Nanobody mutations against a Streptomyces matrixin family metalloprotease

A loop glutamate stands out at this site, a negative charge next to a largely hydrophobic strand. The target is a matrixin family metalloprotease from an unclassified Streptomyces, possibly a single domain of it. All structures and binding outcomes here are computed predictions, and experiments might show otherwise.

Target sequence: MYDDARRHAIAAWSGRGLRKIRFPEDDAARIADLEWADVNRTDGEWRNVGGAWIGLPGTDTLALNSAYVGRGKKHGNKADRRQIAAHELGHALGFCHKDPARGGPTLMAPRLRDGAANGWPTARDRRNYKALWG

Starting nanobody: EVQLVESGGGLVQAGGSLRLSCAASGFTIRHYTLTWYRQAPGKEREWVAAIDSFGIIKYADSVKGRFTISRDNSKNTVYLQMNSLKPEDTAVYYCNVERRDYDRPDENYWGQGTQVTVSS

The predicted pose of the binder on its target:
């Protein structure tokens, strides 16, 4: 079940120092409408993709891919799902991938194993949030 | 040089159909989000249909069920099939190509537009 990962991602990006962007359940947000999707794909651009941010006009879609994060899959545990979901929400907030070797730990590392394993924004992520959102 | 050239616009009676094309040159559209926008006189530009590199499609509520966006990466072209046209669909239609890359800054390109006029 991916509801836990989705709620975690919202909580992660709603913490101390991260109050500029709100995620109301039914109300308008400062970013485009946010939709969550479940997919189960291994074809084309989905190959080796556990989660995706799909930025379309008026709506950002955050997808979790059961082919890689589903029950019984390598990344099908709670911690990995949380980390992936929070990472993809970071893309919706405007953050590109960051190299942890060049600037320290970050939720936005390209590879899951190199990122913030607890699924929470790091000090670097909070600084980047403040730089982008004020 | 990057270019987007829209075609297929024109005058059509209400209930009719048109197929818009947007041909890209100077880059390949495979990894881009492709969006059709329209702008009626005195109104703000609005998106109507979008398709991303994963093949995920969205339509504005006002065109859902009547318009179909598609892409053909081999022809470097995006299409908008417009059926059951209404006078309210009268606008200049613009092709937009955007790359929202995980690793680098966004790219954003616009065509010059094609006029669609739907008469009663």
């Amino acid at each position: 079940m991916y509801d836990d990962a989705r709620r975690h991602a919202i909580a992660a990006w709603s913490g101390r120092g991260l109050r500029k962007i709100r995620f109301p359940e039914d109300d308008a947000a400062r970013i485009a409408d946010l939709e969550w999707a479940d997919v189960n794909r291994t074809d084309g651009e989905w190959r080796n993709v556990g989660g995706a941010w799909i930025g379309l006009p008026g709506t950002d879609t955050l997808a979790l891919n059961s082919a890689y994060v589903g029950r019984g899959k390598k990344h099908g545990n709670k911690a990995d799902r949380r980390q992936i979901a929070a990472h993809e929400l970071g893309h919706a907030l405007g953050f590109c991938h960051k190299d942890p070797a060049r600037g320290g730990p970050t939720l936005m590392a390209p590879r899951l194993r190199d990122g913030a394993a607890n699924g929470w924004p790091t000090a670097r992520d909070r600084r980047n949030y403040k730089a982008l959102w004020g | 040089e990057v270019q987007l050239v829209e075609s297929g616009g024109g005058l059509v009676q209400a209930g009719g159909s048109l197929r818009l094309s947007c041909a890209a040159s100077g880059f390949t559209i495979r990894h881009y989000t492709l969006t059709w926008y329209r702008q009626a006189p005195g109104k703000e530009r609005e998106w109507v249909a979008a398709i991303d590199s994963f093949g995920i499609i969205k339509y504005a509520d006002s065109v859902k069920g009547r318009f179909t966006i598609s892409r053909d990466n081999s022809k470097n072209t995006v299409y908008l099939q417009m059926n059951s046209l209404k006078p309210e669909d009268t606008a200049v239609y613009y092709c937009n190509v955007e790359r929202r890359d995980y690793d680098r800054p966004d790219e954003n390109y616009w065509g010059q537009g094609t006029q669609v006029t739907v008469s009663s």

Numbering is sequential along each chain, with no antibody scheme. At the start, binder Arg30 forms a salt bridge with that glutamate, target Glu45. CDR2 covers target Ala52, Ile54 and Leu56 on the strand, binder Trp47 and Ala50 meet target Pro57, and CDR3 reaches target Trp53 and His97. The parent sequence always means the best design so far.

1. With serine in place of Phe54, arginine in place of Ile56, serine in place of Lys58 and glycine in place of Arg100, predicted binding trails that of the parent sequence. In the parent's CDR2, Phe54 rests on target Glu45, Trp46 and Ala52, Ile56 covers target Ile54 and Leu56, and Lys58 pairs with target Glu35. Arg100 in CDR3 lies against target Trp53. The mutant cannot be placed reliably. Lost hydrophobic packing is a plausible cause, but no single mutation can be blamed.

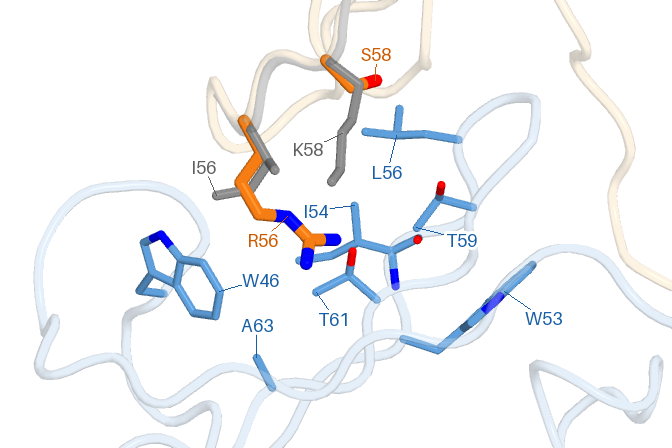
Serine in place of Lys58 and arginine in place of Ile56, overlaid on the parent's pose near target Ile54, Leu56 and Thr59, with old side chains gray, new ones orange and target residues blue. The close-ups each come from a single predicted structure, whose polar contacts are dashed; the text counts only contacts that most of the models share.

2. Tryptophan in place of Asp52, against the parent sequence: predicted worse. The small CDR2 aspartate sits against target Ile54, whereas the mutant has no dependable binding geometry. The indole ring may be too large for the space beside the strand.

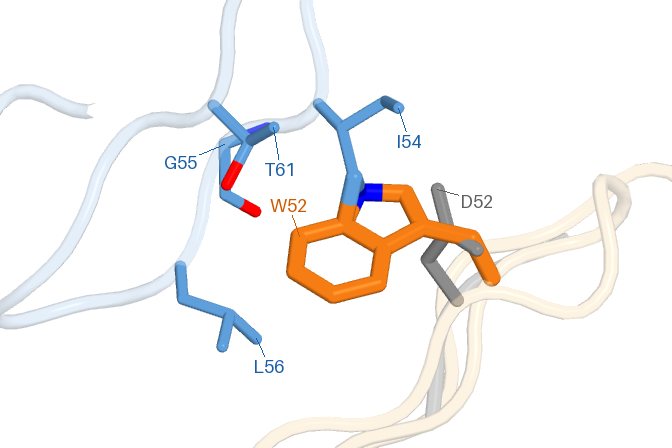
Tryptophan in place of Asp52, near target Ile54, Gly55 and Leu56.

3. Should the binder carry arginine in place of Ser53, its predicted affinity rises sharply. This CDR2 serine only grazes target Glu45, while the longer, positively charged arginine forms a salt bridge with it, which probably drives the gain. Binder Thr33 also gains a hydrogen bond to the backbone of target Gly55, and binder Phe54 and Lys58 add packing on target Ile54 and Pro57, respectively. Binder Tyr102 leaves target His97. This mutant becomes the parent sequence.

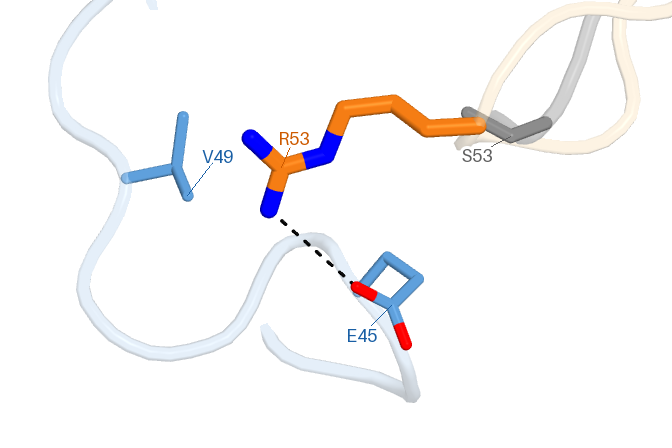
Arginine in place of Ser53, with target Glu45 and Val49.

4. If the binder takes on asparagine in place of Arg30, glutamine in place of His31, histidine in place of Arg53 and aspartate in place of Ile56, its engagement is expected to be severely impaired. In the parent, both arginines form salt bridges with target Glu45, which His31 in CDR1 brushes, and Ile56 contacts target Ile54. No trustworthy pose emerges. Removing two positive charges and setting a carboxylate beside a hydrophobic strand could both hurt, though the effects are not separated.

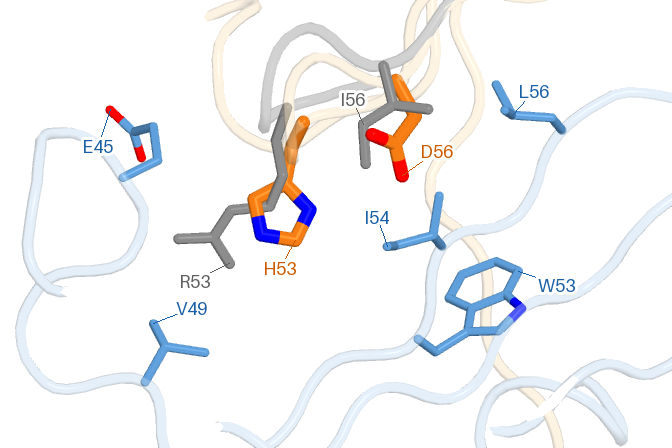
Histidine in place of Arg53 and aspartate in place of Ile56, overlaid on the parent's pose near target Glu45, Ile54 and Leu56.

5. Modelled binding with tyrosine in place of Asp101 falls short of the parent's. Either CDR3 side chain makes only glancing contact with target Cys96, and binder Asp103 loses its packing against target Lys98. The ring adds no packing and may unsettle the neighbouring stretch of loop.

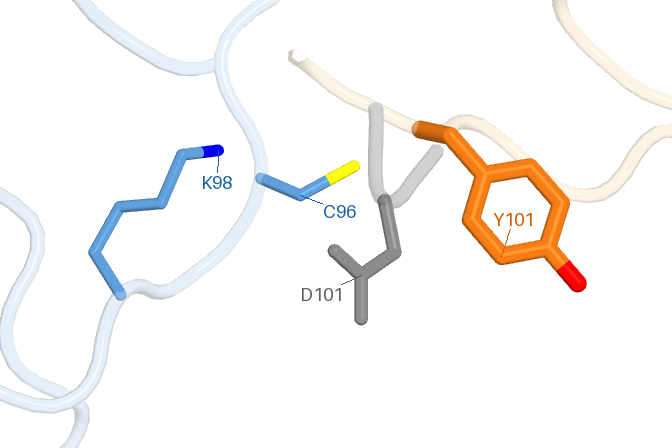
Tyrosine in place of Asp101, near target Cys96 and Lys98.

6. Leucine in place of Ile56, compared with the parent sequence: computed to be worse. Both isomers pack against target Ile54 from CDR2, so the contacts do not explain the difference. Isoleucine's branch near the backbone may simply fit better.

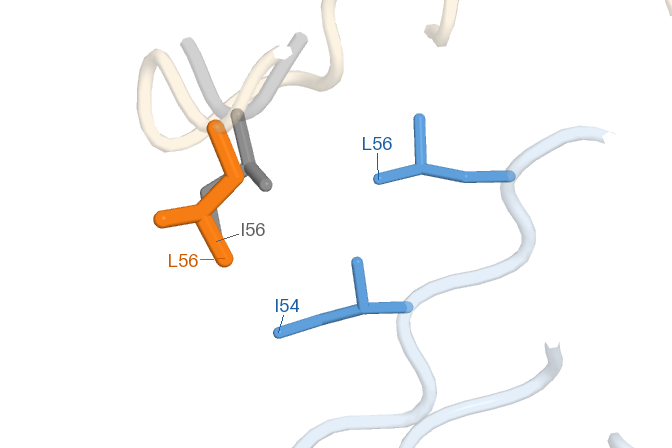
Leucine in place of Ile56, beside target Ile54 and Leu56.

7. Should the binder carry aspartate in place of Thr35, its predicted affinity falls steeply. The threonine, at the end of CDR1, lightly touches target Pro57, and the mutant's placement is uncertain. A charge here may be costly because proline offers it no partner in exchange for lost water.

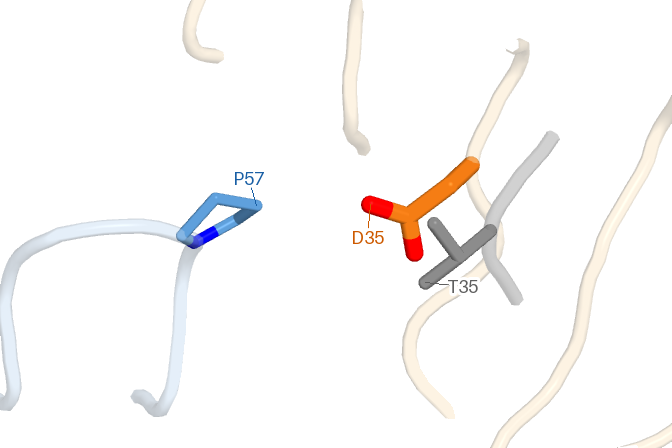
Aspartate in place of Thr35, with target Pro57.

8. If the binder takes on valine in place of Ala50, its modelled engagement is greatly weakened. The alanine's methyl group, at the start of CDR2, lies against target Pro57. With valine there is no convincing pose, which suggests that the fit around the proline leaves no room for a branched side chain.

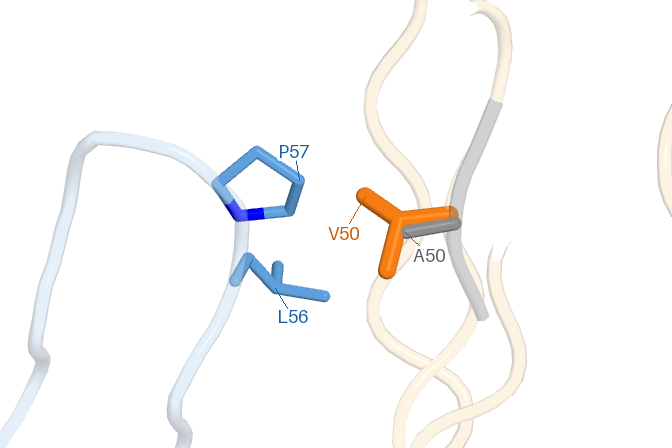
Valine in place of Ala50, overlaid on the parent's pose beside target Leu56 and Pro57.

9. With leucine in place of Thr33, glutamate in place of Asp52, glutamate in place of Asp101 and lysine in place of Tyr102, predicted binding surpasses that of the parent sequence. The pose shifts. In CDR1, Leu33 gives up threonine's hydrogen bond and only skims target Gly55 and Leu56. Binder Glu52 keeps the contact with target Ile54 and adds Leu56. Binder positions 101 and 102 previously grazed target Cys96. Now Glu101 has no stable partner, while Lys102 packs against target His91 and His97 and shares a backbone hydrogen bond with the latter. Binder Arg53 adds packing on target Glu45, binder Lys58 loses its packing on target Pro57, and binder Arg100 loses contacts with target His91 and Cys96. Credit cannot be divided, and all four mutations carry forward.

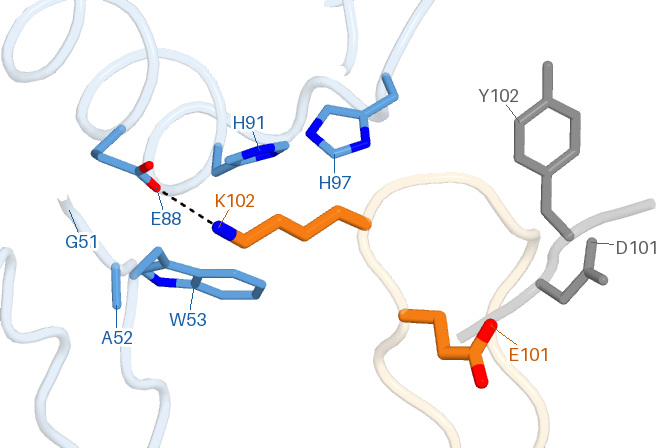
Lysine in place of Tyr102 and glutamate in place of Asp101 near target Trp53, His91 and His97, with the earlier binder overlaid on the mutant's pose.

10. Phenylalanine in place of Glu52, against the parent sequence: predicted far worse. The glutamate lies across target Ile54 and Leu56, while the mutant finds no reliable position. Together with the earlier tryptophan, this suggests that a rigid ring does not fit here, despite the hydrophobic neighbours.

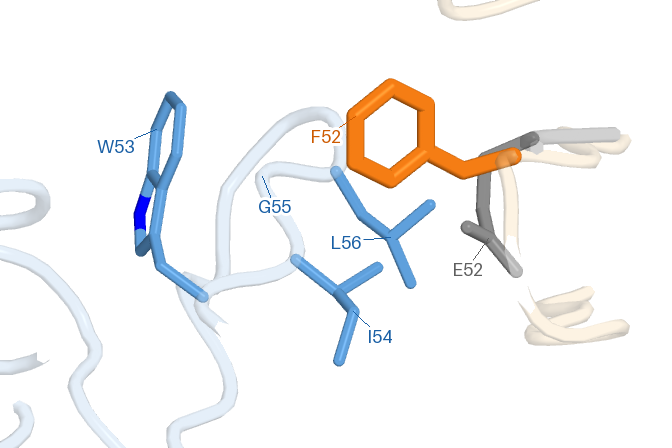
Phenylalanine in place of Glu52, with target Trp53, Ile54, Gly55 and Leu56.

11. Should the binder carry phenylalanine in place of Leu33, its computed affinity drops substantially. Leucine makes marginal contact with target Gly55 and Leu56, and the mutant complex is too uncertain to read. The ring may crowd the strand or the binder's own loops.

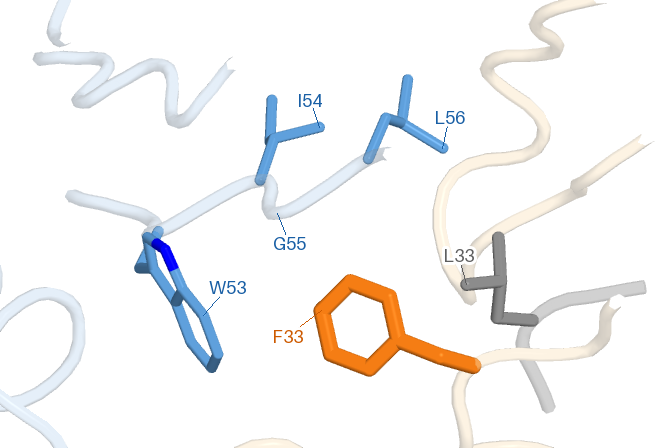
Phenylalanine in place of Leu33, near target Ile54, Gly55 and Leu56.

12. If the binder takes on arginine in place of Phe54, its engagement is predicted to suffer badly. The phenyl ring contacts target Glu45, Trp46, Val49, Ala52 and Ile54. Arginine loses Val49 and Ile54 from that set but adds a backbone hydrogen bond with target Trp46. Binder His31 gains a hydrogen bond to target Glu45, and binder Ile56 and Lys102 gain packing on target Trp46 and Trp53, respectively. These additions apparently cannot make up for an aromatic ring in a mostly nonpolar patch.

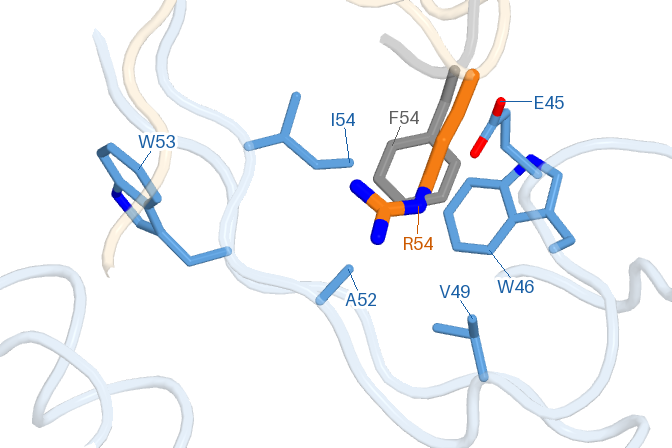
Arginine in place of Phe54, among target Glu45, Trp46, Val49, Ala52 and Ile54.

13. Predicted binding with threonine in place of His31 exceeds that of the parent sequence. The CDR1 histidine scarcely reaches target Glu45 and threonine has no persistent target contact, so contacts at this position do not explain the gain. The mutation is kept.

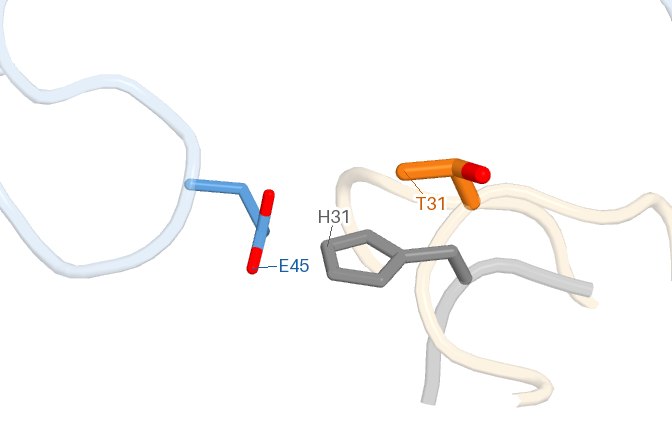
Threonine in place of His31, with target Glu45.

14. Isoleucine in place of Glu101, compared with the parent sequence: modelled as worse. In the current parent's structure, the glutamate now packs against target Trp53, Gly94, Phe95 and Cys96. Isoleucine only brushes target Trp53, Cys96 and His97. Binder Arg100 and Asp103 lose hydrogen bonds to the target backbone at Leu56 and Cys96, respectively, and binder Arg104 comes off target Cys96, although binder Phe54 picks up target Ile54. The branched side chain seems to loosen CDR3 as a whole.

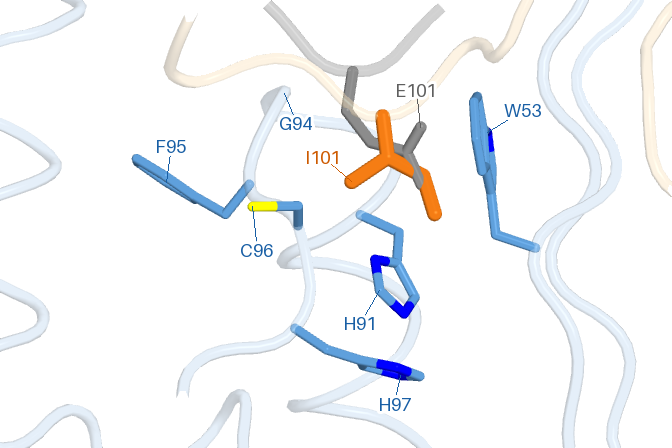
Isoleucine in place of Glu101, near target Trp53, Gly94, Phe95 and Cys96.

15. Should the binder carry glutamate in place of Gly55, its predicted affinity holds about steady. Neither residue makes lasting contact with the target, so this CDR2 position probably faces solvent. The parent sequence keeps its glycine.

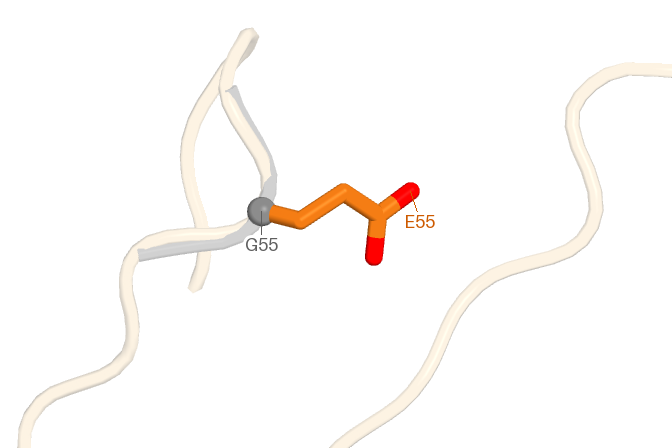
Glutamate in place of binder Gly55, with no target residue near enough to draw.

The best design overall is mutant 13, which differs from the start by Thr31, Leu33, Glu52, Arg53, Glu101 and Lys102. It is predicted to bind far better than the starting nanobody, with moderate confidence in the modelled interface.

Final sequence: EVQLVESGGGLVQAGGSLRLSCAASGFTIRTYLLTWYRQAPGKEREWVAAIERFGIIKYADSVKGRFTISRDNSKNTVYLQMNSLKPEDTAVYYCNVERREKDRPDENYWGQGTQVTVSS

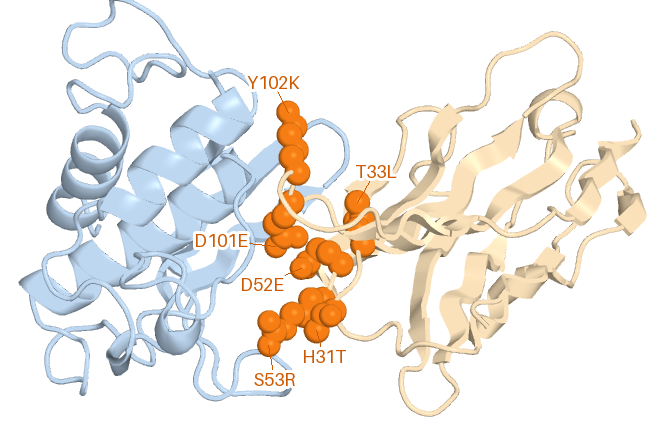
The whole final complex, with the target pale blue, the binder pale orange and side chains that differ from the start as orange spheres.

The predictions favor long, positive side chains at binder positions 30 and 53, both pairing with target Glu45. Arg53 gives the clearest gain from a single mutation. Along the target's hydrophobic strand, they favor an aromatic ring at binder position 54, isoleucine at 56 and a slender side chain such as glutamate at 52. Binder Trp47 and the small Ala50 receive target Pro57, while binder Lys58 hydrogen bonds to that proline's backbone and to target Thr59.

In the favored CDR3, Arg100 pairs with target Asp60 and Asp103 with target Lys98, and an acidic residue at 101 fares better than tyrosine or isoleucine. Binder Lys102 and Asp103 also make backbone hydrogen bonds with target Gly94. On the binder, the predictions argue against aromatic rings at 33 or 52, extra bulk at 50, a negative charge at 35, and trading Phe54 for arginine, even with the target's glutamate close by.